User: How can a small binder grip a protein surface where nonpolar side chains lie among acidic and polar groups that water already solvates well? My target is a bacterial RidA family protein, and the starting design is an 84-residue minibinder.

Target: MSIKRLHIGPRLSQVAVHGGVVYTAGIVADDPSADTVGQTRQILDRIDQYLAEAGSDKTRILSTTIWLADMADFPAMNSVWDQWVPAGATPPRACVESRLATPAYRVEIRVIAAVA

Starting binder: GGRGFSKRSEKEFRRLRRELERRFEEFKRYFKREYEKKGGDKKLADNLFKAFREYLMYYLDRRNYDKALEFYEKSKKKILKLLQ

Predicted complex (target, then binder):
Amino acid sequence: MSIKRLHIGPRLSQVAVHGGVVYTAGIVADDPSADTVGQTRQILDRIDQYLAEAGSDKTRILSTTIWLADMADFPAMNSVWDQWVPAGATPPRACVESRLATPAYRVEIRVIAAVA
Amino acid sequence: GGRGFSKRSEKEFRRLRRELERRFEEFKRYFKREYEKKGGDKKLADNLFKAFREYLMYYLDRRNYDKALEFYEKSKKKILKLLQ
Repeated sequence: MSIKRLHIGPRLSQVAVHGGVVYTAGIVADDPSADTVGQTRQILDRIDQYLAEAGSDKTRILSTTIWLADMADFPAMNSVWDQWVPAGATPPRACVESRLATPAYRVEIRVIAAVA
Repeated sequence: GGRGFSKRSEKEFRRLRRELERRFEEFKRYFKREYEKKGGDKKLADNLFKAFREYLMYYLDRRNYDKALEFYEKSKKKILKLLQ
């Protein structure tokens, strides 16, 4: 089975699909001048888009990693996350603190999902 | 490692915990009032303070007042930016 790639750039692809599984890159906000609530909304909107393009959706997420620049951003990130997740099908999640690629990024999220 | 030079007495910890819990509740009431005045989403605020309390209590239930206070102060500062 071949690997399908979406949003292919010179350094990385945002999405890869193989064996009925979707893998996203670590997704950060397009506009990192937003606060943590705004950045989280941008990221989750993008994840929705990428999963749909790959024939999946957020009810099919198998694994989630969330990196926060500072655990003090945890309440704000979760205020958006908790509204976004589907009742009865909440994804497995790890949330950890890590320095991100630039100080402007507050949140980075990566998901792995099953194709429908 | 969990190494420390001194451990707070039970009485001192209970006093500090009660004080921090009072500050949390006062801040929550203040924020929700101001956020609602600016047209903020009530459900978002509810979820935010639920998550804030959960992580704050993680430290307090383990008697780690210093980390609880650090987390509280940093989180409060970030949360206040939502009013701007």

Model: It has to repay the cost of displacing that water through close fit and suitable polar partners. All structures and binding effects discussed here are computed predictions, not measurements. The binder's second and third helices lie against the target, mainly along the stretch from Asp70 to Gln83. Each mutant is compared with the parent sequence, meaning the best design so far.

User: What does Lys50→Arg do in the binder's second helix?

Model: Lys50 has no lasting contact with the target. The swap brings a predicted gain and enters the parent sequence. Arg50 just grazes target Asp82, and binder Phe71 picks up target Met71. Arginine's broad charged tip may reach the acid more easily, though so light a contact is thin evidence.

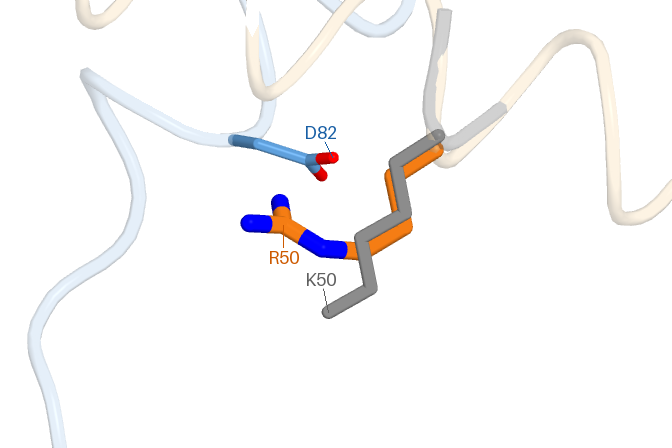
Lys50→Arg near target Asp82, with the old side chain gray, the new one orange and target residues blue. Dashes in these pictures mark polar contacts in a single prediction; a bond that most other predictions lack is treated as absent in the text.

User: And Phe52→Lys?

Model: Phe52 rests against target Pro75. This mutant ranks far worse, and the model finds no reliable way to dock it. An aromatic face suits proline's nonpolar ring, and a flexible, charged chain probably cannot replace it.

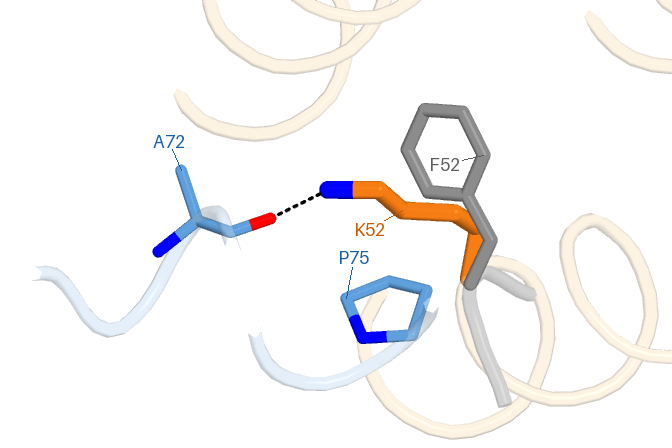
Phe52→Lys beside target Ala72 and Pro75.

User: What about Asn47→Gln?

Model: Asn47 sits against target Ser79 and Asp82. The calculation strongly disfavors the swap, leaving the binder's placement uncertain. Glutamine keeps the amide and adds a methylene, so the position of that amide may matter.

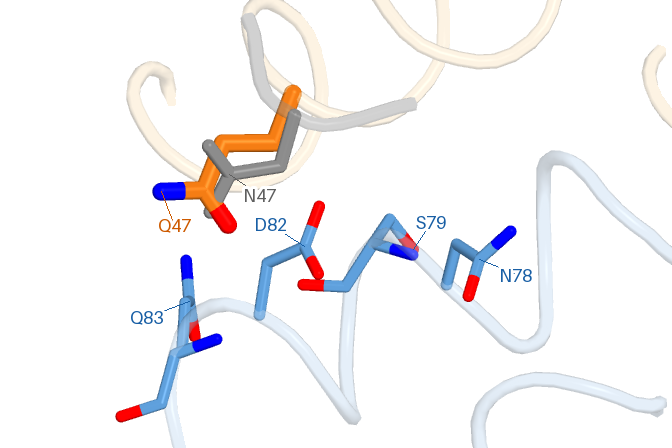
Asn47→Gln with target Asn78, Ser79, Asp82 and Gln83.

User: How does Leu48→His fare?

Model: Leu48 covers target Pro75 and Ser79. With histidine, the design is much less likely to bind, by the model, and no dependable complex emerges. A flat, polar ring presumably fits this space less well than leucine's branched hydrocarbon.

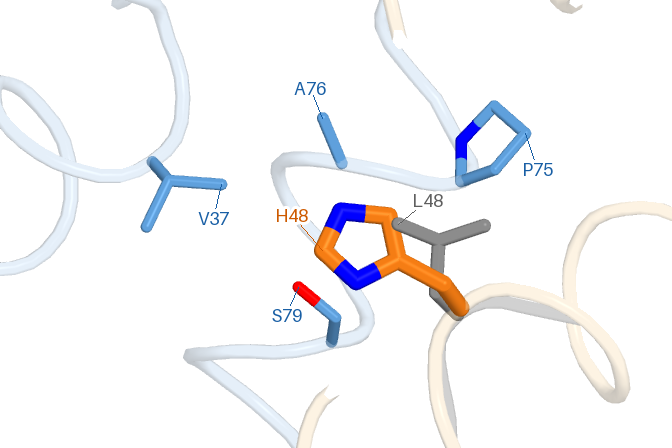
Leu48→His among target Val37, Pro75, Ala76 and Ser79.

User: In the third helix, what happens with Lys78→Asn?

Model: Lys78 touches target Asp70, Ala72 and Asp73, forming a salt bridge with Asp73, but also lies near the like charge of target Arg106. The predicted loss is large, with no trustworthy bound arrangement. Asparagine likely gives up both the bridge and lysine's hydrocarbon contact, and it is a poor helix former.

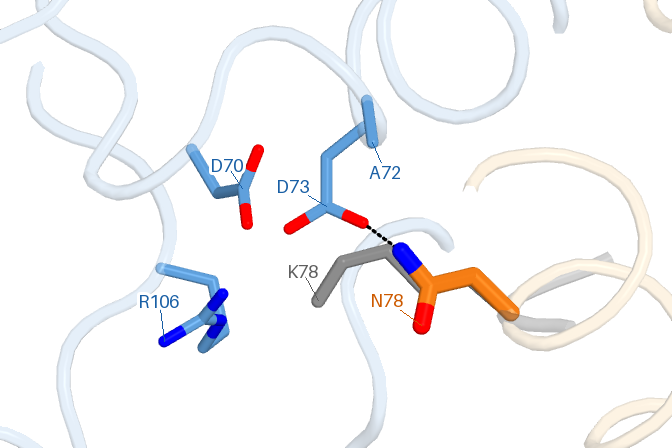
Lys78→Asn near target Asp70, Ala72, Asp73 and Arg106.

User: And Leu44→Arg, back in the second helix?

Model: Leu44 leans on target Ser79. The mutant ranks far below the parent sequence and cannot be placed with confidence. A long, charged side chain may be costly to shield from water where leucine sat.

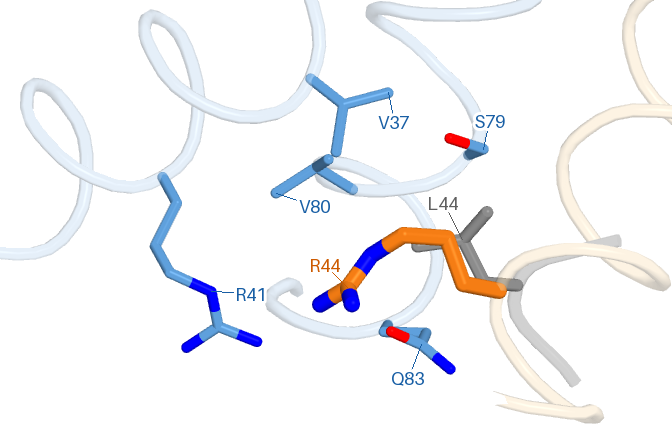
Leu44→Arg with target Val37, Arg41, Ser79, Val80 and Gln83.

User: What does Lys78→Val give?

Model: The parent's lysine still bridges to target Asp73, touches Asp70 and Ala72, and sits near Arg106. Valine is favored by the calculation and is carried forward. It contacts only target Ala72, while binder Ile79 loses touch with target Pro75. A compact nonpolar contact, free of repulsion from Arg106, seems to be worth more than the salt bridge. Removing the charge cannot be the whole explanation, since asparagine does that too.

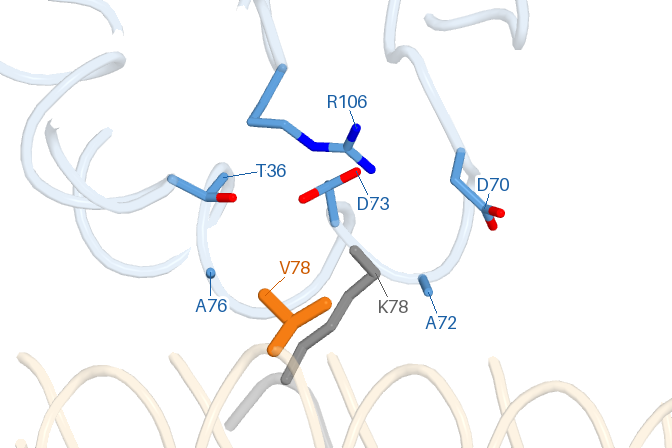
Lys78→Val among target residues including Asp70, Ala72, Asp73 and Arg106.

User: What about Val78→Arg from there?

Model: Val78 nestles against target Ala72. Arginine ranks worse, so valine stays. Arg78 keeps that contact and pairs with target Asp73, and binder Ile79 regains target Pro75. However, a positive charge is again close to target Arg106, which may outweigh those additions.

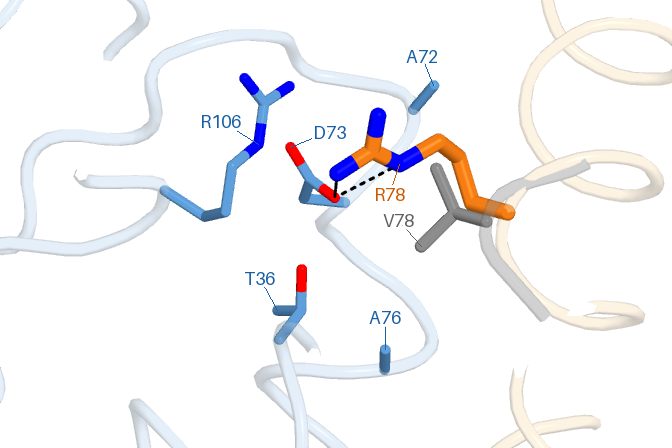
Val78→Arg with target Thr36, Ala72, Asp73, Ala76 and Arg106.

User: How does Leu48→Phe compare?

Model: Leu48 lies over target Pro75 and Ser79. The result is a large predicted loss. Phe48 keeps Pro75 but trades Ser79 for target Ala76, and binder Val78 comes away from target Ala72. The bulkier ring may shift the helices, suggesting that shape matters here as well as nonpolar character.

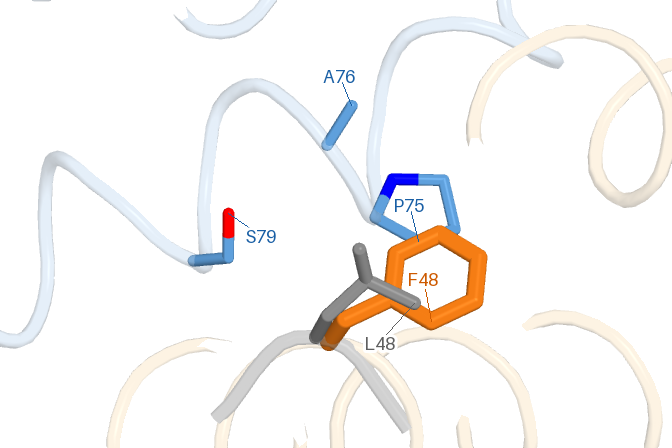
Leu48→Phe beside target Pro75, Ala76 and Ser79.

User: And Asp41→Ser, in the binder's loop?

Model: Asp41 forms a hydrogen bond with target Gln83. By the model, this mutant is less likely to bind. Ser41 only brushes Gln83, probably because its short side chain cannot reach as the carboxylate does.

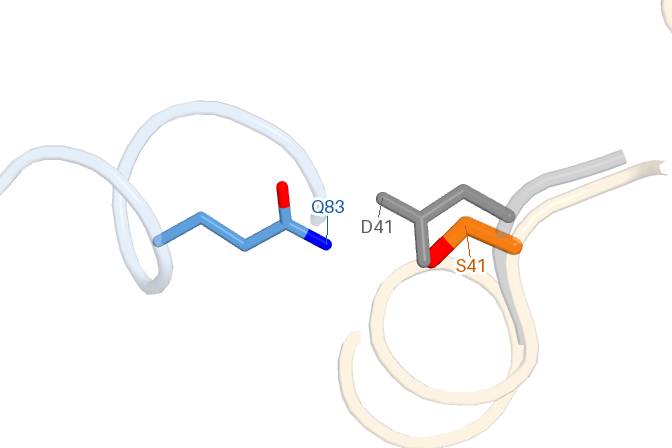
Asp41→Ser next to target Gln83.

User: What happens with Leu44→Asp?

Model: Leu44 meets target Ser79 in the parent sequence. Aspartate is heavily disfavored, and the calculation settles on no convincing complex. With both charges faring badly here, the likely problem is the loss of leucine's nonpolar surface.

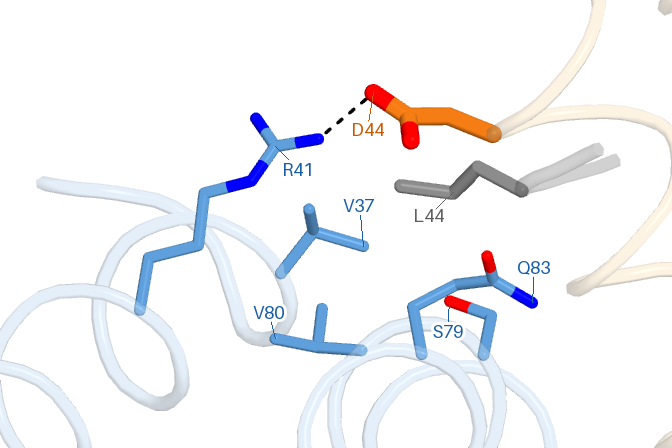
Leu44→Asp near target Val37, Arg41, Ser79, Val80 and Gln83.

User: How about Asn47→Tyr?

Model: Asn47 contacts target Ser79 and Asp82. The mutant ranks worse. Tyr47 retains both and reaches target Gln83, but binder Asp41 loses its hydrogen bond to that residue. Binder Leu44 moves from target Ser79 to Val37, and binder Leu48 adds target Ala76. The ring appears to be accommodated at the expense of its neighbors' original fit.

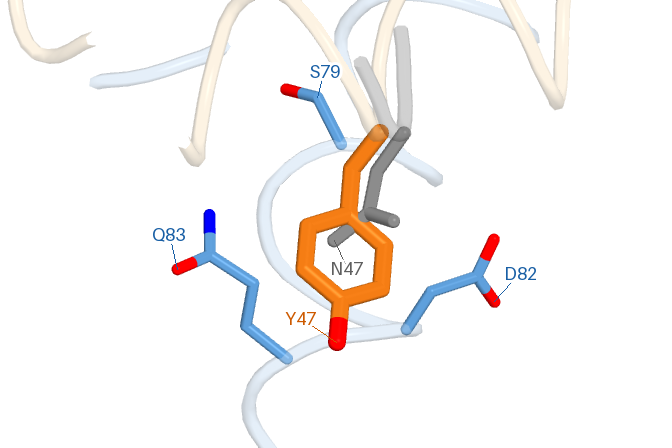
Asn47→Tyr with target Ser79, Asp82 and Gln83.

User: And Asn47→Arg?

Model: This replaces the same asparagine against target Ser79 and Asp82. A large predicted loss follows, with the docking unresolved. Arginine could in principle pair with Asp82, but glutamine, tyrosine and arginine all trail asparagine, which suggests a preference for a compact residue. Size alone does not explain why tyrosine suffers least.

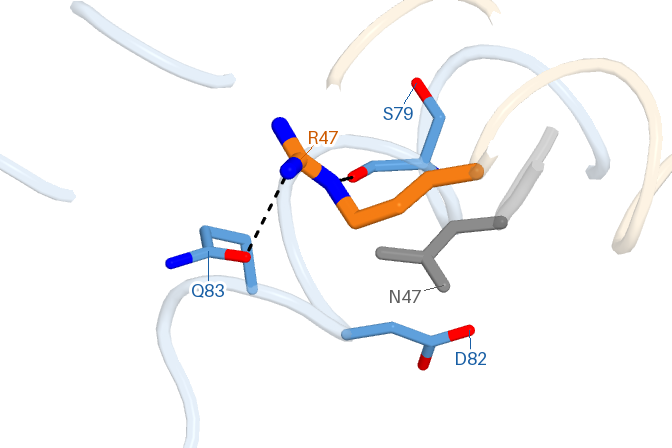
Asn47→Arg beside target Ser79, Asp82 and Gln83.

User: What does Val78→Ile do?

Model: Valine's partner is target Ala72. The ranking is essentially unchanged, and the parent sequence keeps valine. Ile78 touches target Asp73 as well as Ala72, without evident benefit. Either branched, nonpolar side chain seems adequate.

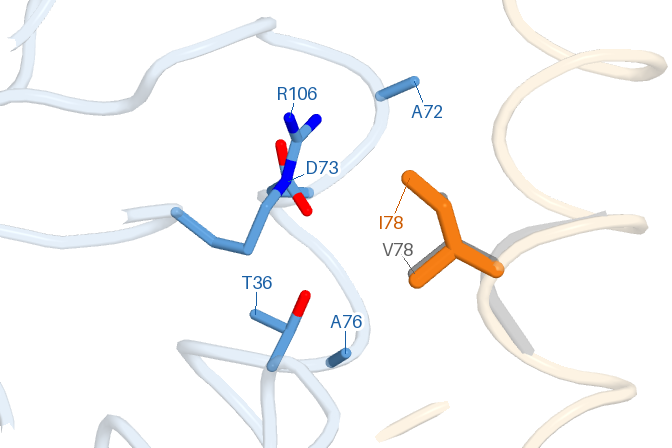
Val78→Ile among target Thr36, Ala72, Asp73, Ala76 and Arg106.

User: What about Lys43→Glu in the second helix?

Model: Lys43 makes only glancing contact with target Gln83. The mutant is more likely to bind, by the model, and becomes the parent sequence. Glu43 settles more fully against Gln83. The charge reversal may also suit this acidic stretch of the target, although no new hydrogen bond or salt bridge appears.

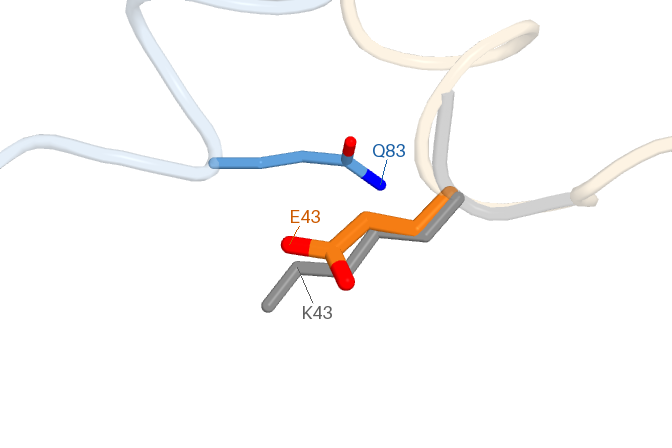
Lys43→Glu next to target Gln83.

User: How does Ser75→Ala fare in the third helix?

Model: Ser75 touches target Ala72 and forms a hydrogen bond with its backbone. The calculation has no real preference, so serine remains. Ala75 preserves the contact without the bond. Perhaps that bond adds little, or alanine's helix-forming tendency compensates for it.

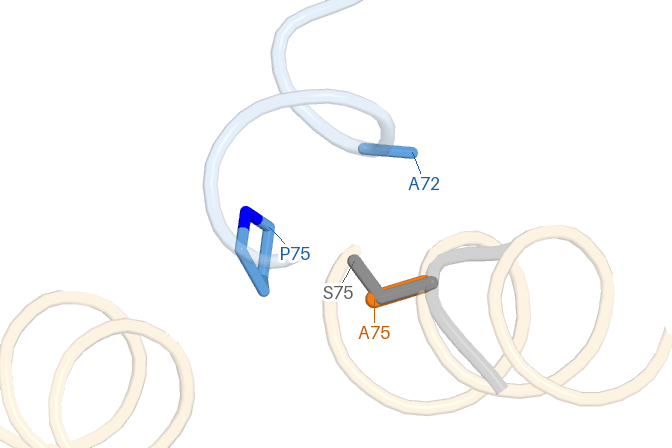
Ser75→Ala with target Ala72 and Pro75.

User: And Tyr55→Met?

Model: Tyr55, in the second helix, spans target Met71 and Phe74. The mutant ranks about level with the parent sequence and is not adopted. Met55 contacts only Phe74, which suggests that nonpolar cover there can suffice without an aromatic ring.

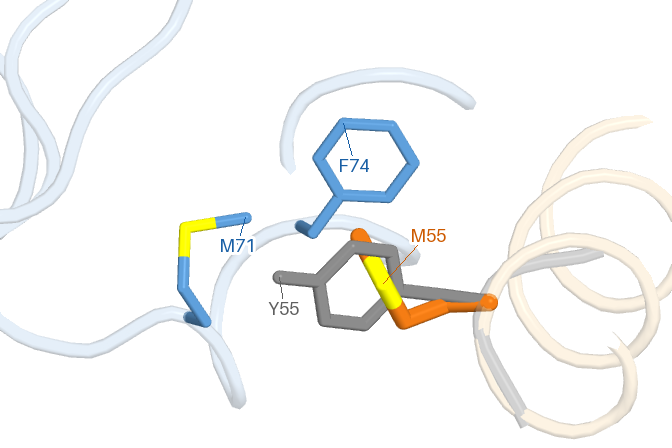
Tyr55→Met beside target Met71 and Phe74.

User: What does Leu48→Arg give?

Model: Leu48 still sits on target Pro75 and Ser79. Arginine ranks far worse and yields no credible binding geometry. It probably forces length and charge into a snug space, where histidine and phenylalanine also fail to substitute for leucine.

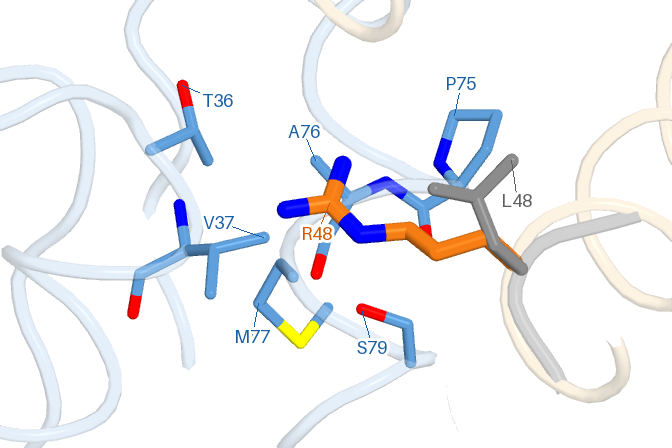
Leu48→Arg, laid onto the earlier design's pose, with target residues including Val37, Pro75, Ala76 and Ser79.

User: What happens with Leu82→Tyr?

Model: Leu82, in the third helix, rests on target Val37. The swap is strongly disfavored by the calculation, and the binder has no well-defined position. Tyrosine's long, rigid ring may not fit where leucine meets that valine, though no contacts are available to confirm this.

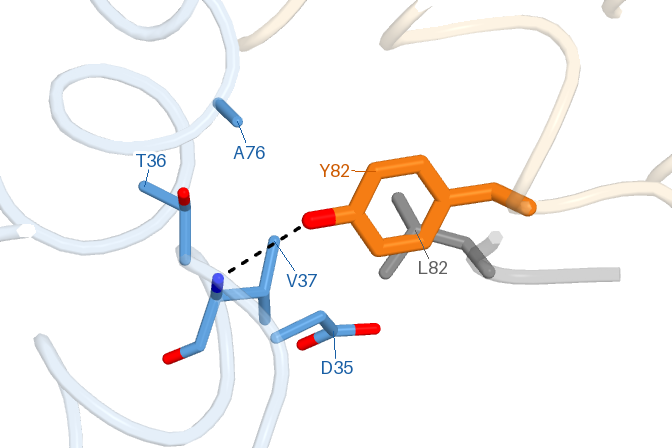
Leu82→Tyr near target Asp35, Thr36, Val37 and Ala76.

User: Which design comes out best overall?

Model: The one carrying Lys43→Glu, Lys50→Arg and Lys78→Val. It ranks far better than the start, and its interface is predicted with confidence. In this complex, binder Arg50 forms a salt bridge with target Asp82.

Final binder: GGRGFSKRSEKEFRRLRRELERRFEEFKRYFKREYEKKGGDKELADNLFRAFREYLMYYLDRRNYDKALEFYEKSKKVILKLLQ

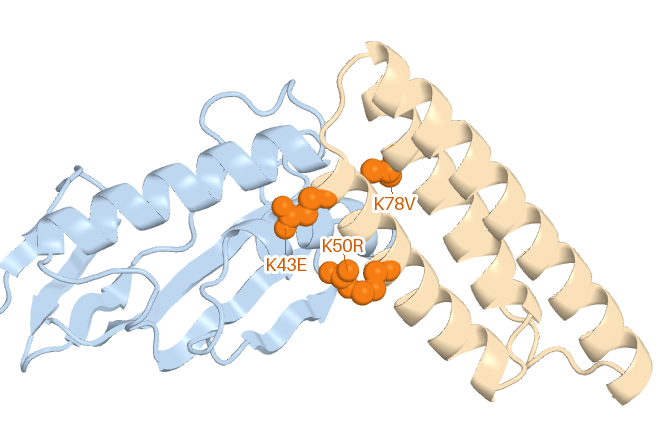
The whole final complex, with the target pale blue, the binder pale orange and the side chains that differ from the start as orange spheres.

User: So what does this target want from a binder?

Model: The predictions favor a closely fitted nonpolar center: binder Leu44, Leu48 and Phe52 over target Pro75 and Ser79, with binder Leu82 on target Val37. Binder Ala51 and Phe71 also line the interface, and Lys74 pairs with target Asp70, but no swap tests those positions. At binder position 78, valine or isoleucine against target Ala72 is preferred. There is some latitude at 55, which accepts methionine, and at 75, which accepts alanine.

Toward the polar edge, the calculation favors compact Asn47 against target Ser79 and Asp82, Arg50 facing target Asp82, and the acidic Asp41 and Glu43 beside target Gln83. On the binder, it disfavors charge at 44, lysine at 52, rings or arginine at 48, tyrosine at 82, larger residues at 47 and serine at 41. At 78 it disfavors asparagine, as well as a positive charge near target Arg106, even when that charge makes a salt bridge.